# Mutating a minibinder against an Alteromonas HigA antitoxin

The target was a HigA family addiction module antitoxin from Alteromonas.

Target sequence: MTMTRNKQLPVKHPGHVFRERVLNRKGMTISEAAKKLRIYRQYLKNFTEGKAPITVSLASNIALFTGISVEFWVRLQSTYDVYMNSRYHA

Starting binder sequence: SEFDPSKIDDFEIAAAQDLRSQMKRLGSKKAEEMSIRTLARSIYSAMEEDKDFILSDLAKKLSQ

Structure prediction before any mutation:
Amino acid sequence: MTMTRNKQLPVKHPGHVFRERVLNRKGMTISEAAKKLRIYRQYLKNFTEGKAPITVSLASNIALFTGISVEFWVRLQSTYDVYMNSRYHA
Amino acid sequence: SEFDPSKIDDFEIAAAQDLRSQMKRLGSKKAEEMSIRTLARSIYSAMEEDKDFILSDLAKKLSQ
Repeated sequence: MTMTRNKQLPVKHPGHVFRERVLNRKGMTISEAAKKLRIYRQYLKNFTEGKAPITVSLASNIALFTGISVEFWVRLQSTYDVYMNSRYHA
Repeated sequence: SEFDPSKIDDFEIAAAQDLRSQMKRLGSKKAEEMSIRTLARSIYSAMEEDKDFILSDLAKKLSQ
């Protein structure tokens, strides 16, 4: 019995992307980032762990912090949602 | 599909589309001359070289 399907390219949750491509590269902790983004630390932690989707408010704050547009971060969420849906026969 | 080990992933491709849009807003002719793959390589290189990478700064640099 085959338990998994072939994957060509994994699609990461936008929170994982933010942690890996932004926070880790800047050497910034979740606590420091939460202060700069003016959001609750647990909320940001959940986002970076892929447990919560991006919100418009979070996308706006991240866009100001990174210089990467709000549209980019929202599109990452949409791409992730489509990828996760395609892994299952819903 | 067969891929090289140093392939550019979905992040750089999506960021390249955003980079092109930013360059267009700056009035850059290079926005339409550079392929998405070339823009993605520029993002990848800049991110590896600069931990303080900001995409809008790259857009300004490439638009000069």

All structures and binding outcomes here were computed predictions, and none came from an assay.

## Helix 1 of the binder

Step 1 made F11Y in the starting design, the first template, and the model expected binding to fall. The binder's Phe11, in helix 1, had rested against the target's Val17, Arg21 and Phe72, whereas the tyrosine variant could not be placed reliably on the target. Tyrosine adds only a hydroxyl, so this largely nonpolar site may have lacked the room or a hydrogen-bonding partner for it.

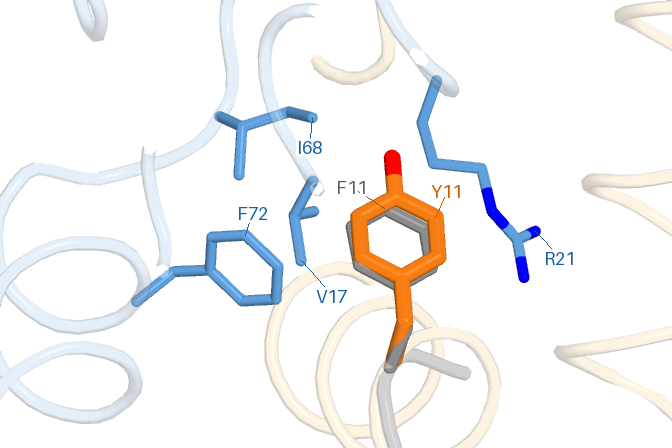
F11Y beside the target's Val17, Arg21, Ile68 and Phe72, with the old side chain in gray, the new one in orange and target residues in blue. Here and below, any dashes link polar atoms that lie close in one sampled model; some don't hold up in repeat predictions, and the text doesn't count them.

In step 2, the D18H variant looked like a worse binder than the template in the prediction. The binder's Asp18 had lain against the target's Ser69, hydrogen-bonding to its backbone and side chain. With histidine, the binding mode became uncertain. A compact carboxylate is well suited to accepting hydrogen bonds from a backbone amide and a neighboring hydroxyl, an arrangement that an imidazole ring probably could not reproduce.

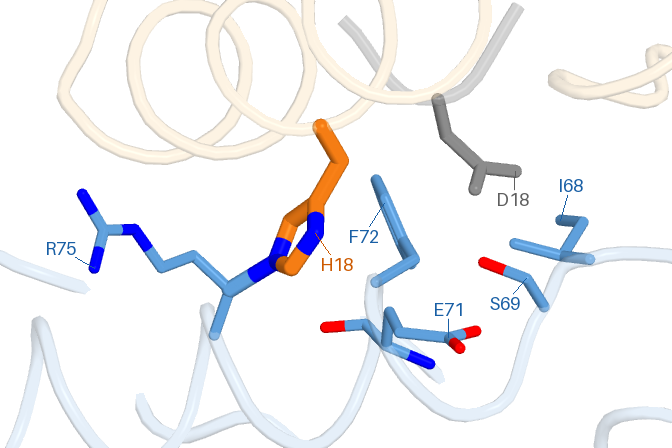
D18H with the target's Ile68, Ser69, Glu71, Phe72 and Arg75.

Step 3 tried F11L, and predicted affinity decreased relative to the template. No dependable complex emerged to show whether leucine could take over the ring's contacts with the target's Val17, Arg21 and Phe72. Leucine is hydrophobic, but it is smaller and has no flat face. Together with the tyrosine result, this suggested that the site favored the particular shape of a plain aromatic ring.

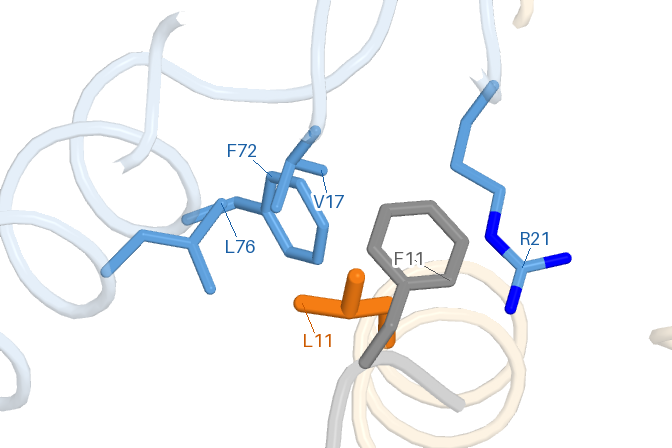
F11L with the target's Val17, Arg21, Phe72 and Leu76.

Step 4 was Q22E, which, put simply, was predicted to make the binder stick less tightly. The binder's Gln22 had formed a hydrogen bond to the backbone of the target's Gly67, and the glutamate variant had no well-defined placement. Glutamine can donate a hydrogen bond to a backbone carbonyl while charged glutamate cannot, a likely reason why such similar shapes were not interchangeable.

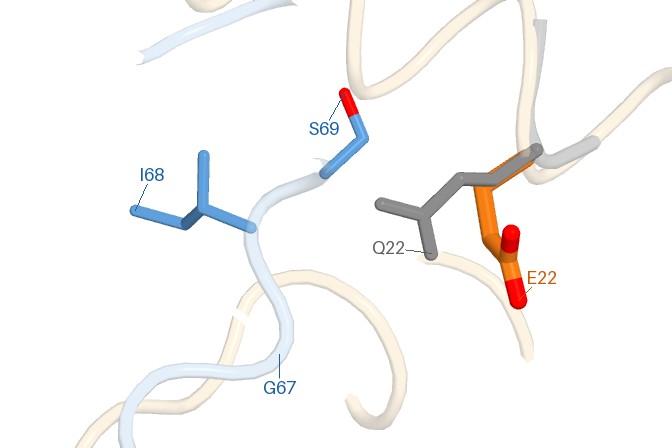
Q22E, laid onto the template's pose, with the target's Gly67, Ile68 and Ser69.

## Charged positions facing the target's basic residues

For K51E, in step 5, the model expected binding to fall. The binder's Lys51, in the loop between helices 3 and 4, had only grazed the target's Lys26. An acid near that lysine might have seemed attractive, but the variant gave no trustworthy bound structure. So faint an original contact did not explain the loss.

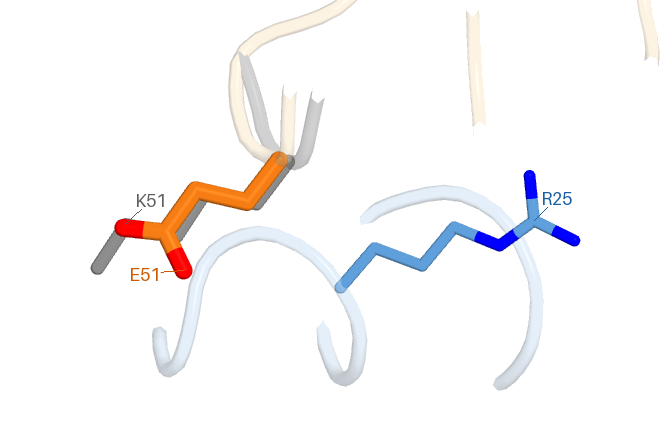
K51E, laid onto the template's pose, with the target's Arg25.

Step 6 produced the K51W variant, which was modelled as a worse binder than the template. Its position on the target was also unresolved. Since an acid and a large aromatic both fared poorly, lysine may have contributed something beyond its light touch on the target's Lys26, perhaps by suiting the shape of the binder's own loop.

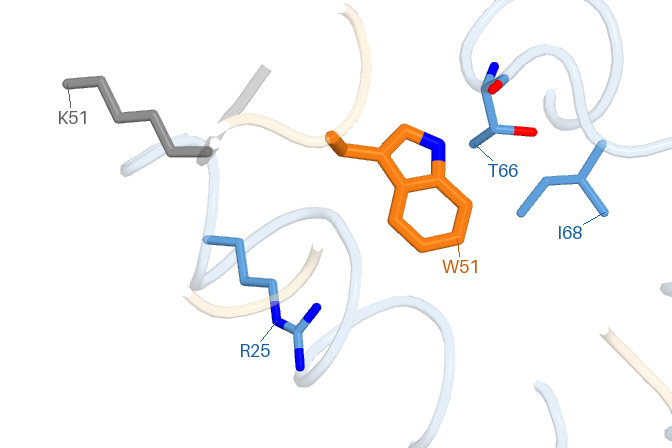
K51W, superimposed on the template's pose, with the target's Arg25, Thr66 and Ile68.

Following E12K in step 7, computed affinity dropped below that of the template. The binder's Glu12, in helix 1, had formed a salt bridge with the target's Arg21, and the lysine variant found no convincing fit. Reversing the charge presumably replaced an attraction with repulsion, at the same arginine that supported the binder's Phe11 and paired with its Asp9.

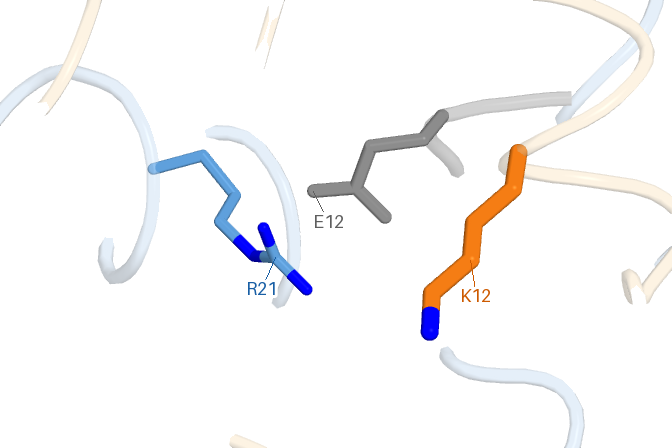
E12K, laid onto the template's pose, with the target's Arg21.

## Helices 3 and 4 and their connecting loop

Step 8 introduced L55F, and in plain terms the binder was expected to hold the target less tightly. The binder's Leu55, in helix 4, had made a backbone-to-backbone hydrogen bond with the target's Thr66 while nestling against Gly67 and Ile68. With phenylalanine, the bound arrangement was in doubt. A backbone bond requires close approach, which the larger ring may have prevented.

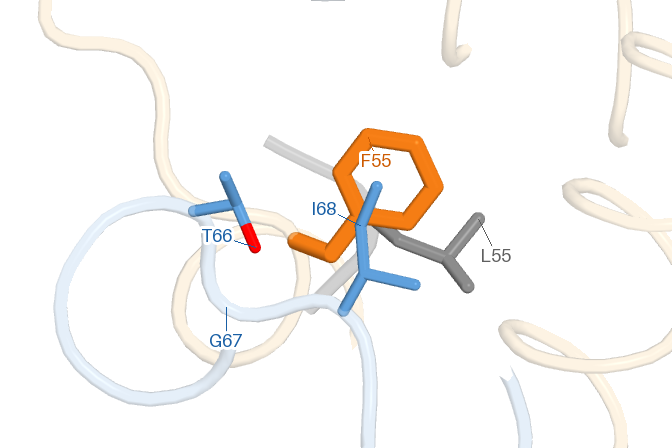
L55F with the target's Thr66, Gly67 and Ile68.

For F53A, in step 9, the model anticipated weaker binding. The binder's loop residue Phe53 had only brushed the target's Lys26 and Thr66, and the alanine variant could not be positioned with confidence. Those marginal contacts offered little explanation. The ring might instead have helped to organize the binder itself.

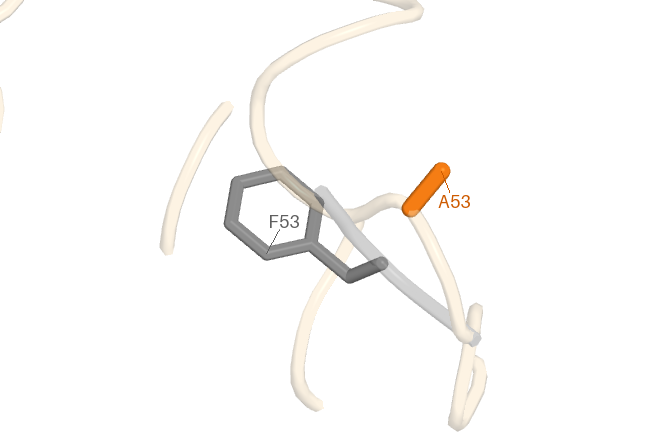
F53A, laid onto the template's pose, with no target residue near enough to be drawn.

In step 10, the I54K variant looked like a better binder than the template in the prediction. The binder's Ile54, in the same loop, had made only glancing contact with the target's Thr66 and Gly67, whereas Lys54 settled against Thr66. Lysine's long, flexible hydrocarbon stem may have followed this surface better than branched isoleucine while leaving its charge in water. I54K was carried forward into the template.

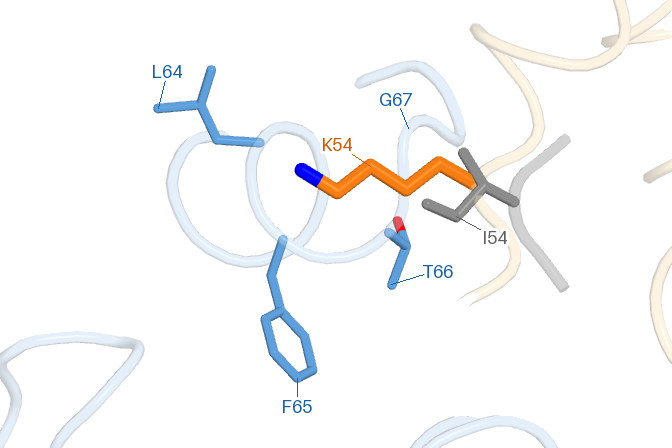
I54K with the target's Leu64, Phe65, Thr66 and Gly67.

Step 11 added Y44H, and predicted affinity increased over that of the I54K template. Neither tyrosine nor histidine at this position in the binder's helix 3 kept a persistent contact with the target, so the interface did not account for the gain. An indirect effect on the binder's fold was one possibility. The template became I54K/Y44H.

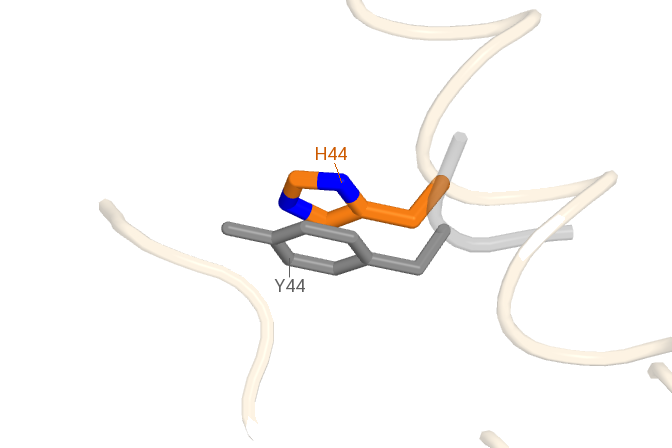
Y44H, with no target residue close enough to appear.

## Binder positions around the target's Phe72, Lys26 and Arg21

Step 12 was A14I, which, put simply, was predicted to make the binder stick far less tightly. The binder's Ala14, in helix 1, had sat against the target's Phe72, and isoleucine left no reliably defined complex. Where a methyl group already meets an aromatic ring, a bulky branched side chain probably pushes the surfaces apart.

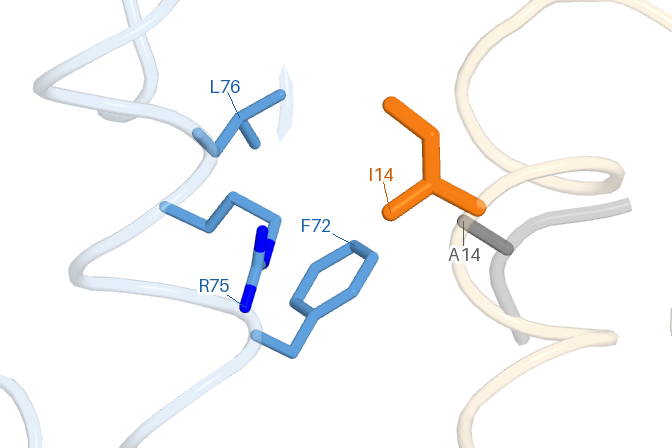
A14I with the target's Phe72, Arg75 and Leu76.

For F53D, in step 13, the model expected binding to fall steeply. In this template, the backbone of the binder's Phe53 hydrogen-bonded to the target's Lys26. Aspartate could in principle have paired with that lysine, yet the variant's placement was uncertain. Alanine and aspartate both removed the ring and both fared worse, consistent with phenylalanine holding the loop in a useful shape.

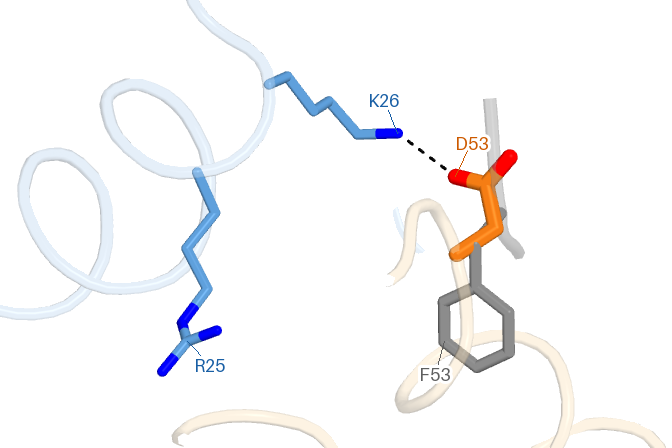
F53D with the target's Arg25 and Lys26.

Step 14 made F11L on the I54K/Y44H background, and the variant was modelled as a far worse binder than the template. The binder's Phe11 had still been lodged against the target's Val17, Arg21 and Phe72, and leucine again yielded no credible bound structure. Gains elsewhere had apparently not relieved the need for this ring.

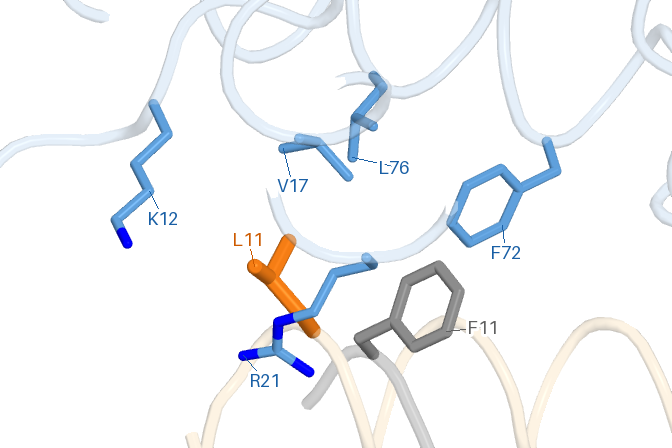
F11L with the target's Lys12, Val17, Arg21, Phe72 and Leu76.

After E12W in step 15, computed affinity decreased sharply against the template. Here the binder's Glu12 only skimmed the target's Arg21, and tryptophan did no more despite its size. Elsewhere, the binder's Asp18 lost its close packing against the target's Ser69. Both replacements tried at position 12 removed a negative charge near Arg21, suggesting that the acid mattered even without a steady salt bridge.

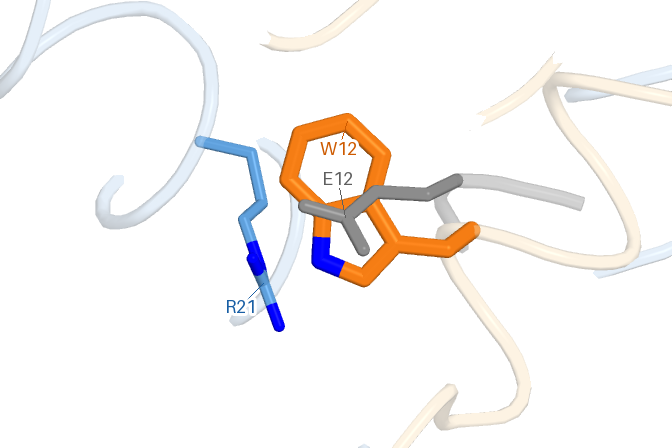
E12W with the target's Arg21.

Step 16 introduced A15L, and in plain terms the binder was predicted to grip the target far more tightly. The binder's Ala15, in helix 1, had scarcely reached the target's Phe72, while Leu15 pressed against both Ile68 and Phe72. The longer side chain probably filled hydrophobic space that alanine had left open. The binder's Asp18 again stopped packing against the target's Ser69, so that loss alone was unlikely to explain the E12W result. A15L was kept.

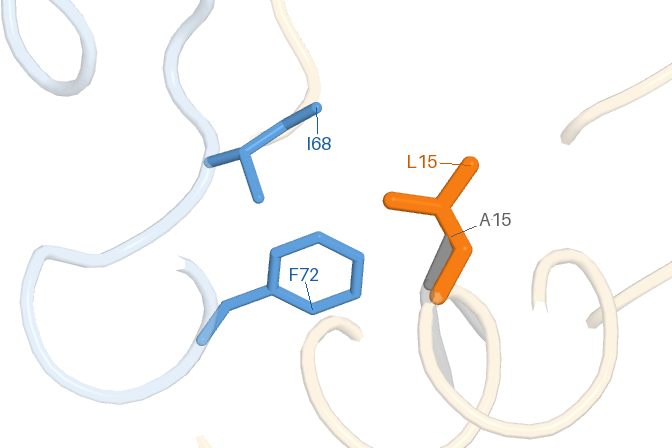
A15L with the target's Ile68 and Phe72.

## The whole interface

The best design overall was A15L/Y44H/I54K. It was predicted to bind far better than the starting design, and its interface was modelled with confidence.

Final binder sequence: SEFDPSKIDDFEIALAQDLRSQMKRLGSKKAEEMSIRTLARSIHSAMEEDKDFKLSDLAKKLSQ

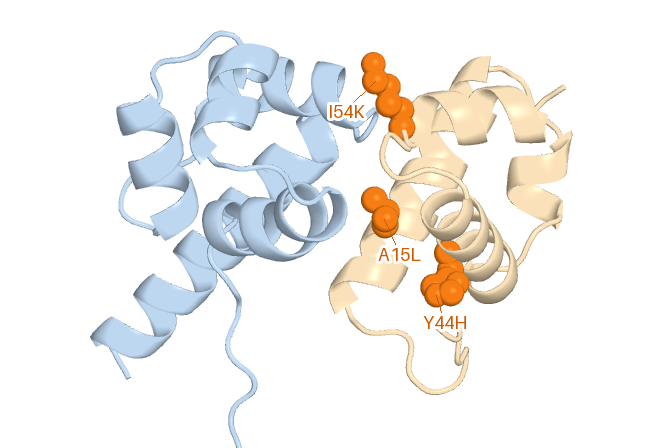
The final complex, with the target in pale blue, the binder in pale orange and the side chains that differ from the start as orange spheres.

The predictions favored a binder helix that covered the target's Val17, Ile68 and Phe72 with nonpolar side chains of well-matched size: phenylalanine at position 11, alanine at 14 and leucine at 15. Extra bulk was penalized at 14 and rewarded at 15, although both faced Phe72. Around this core, the binder's acidic Asp9 and Glu12 paired with the target's Arg21, its Asp18 hydrogen-bonded to the target's Ser69 and leaned on Phe72, and its Gln22 bonded to the backbone of the target's Gly67.

A second region relied largely on backbone hydrogen bonds. The main chain of the binder's Met47 and Lys51 engaged the target's Arg25 and Lys26, respectively, while the binder's Leu55 and Ser56 paired backbone to backbone with the target's Thr66 and Gly67. Here the predictions favored lysine at binder positions 51 and 54, phenylalanine at 53 and leucine at 55, along with histidine at 44 for reasons the contacts did not reveal.

The binder changes to avoid, according to these predictions, were replacing Phe11 even with similar residues, removing the acid at 12, altering the hydrogen-bonding groups at 18 and 22, enlarging 14 or 55, exchanging Lys51 for an acid or a large aromatic, and stripping the ring from 53.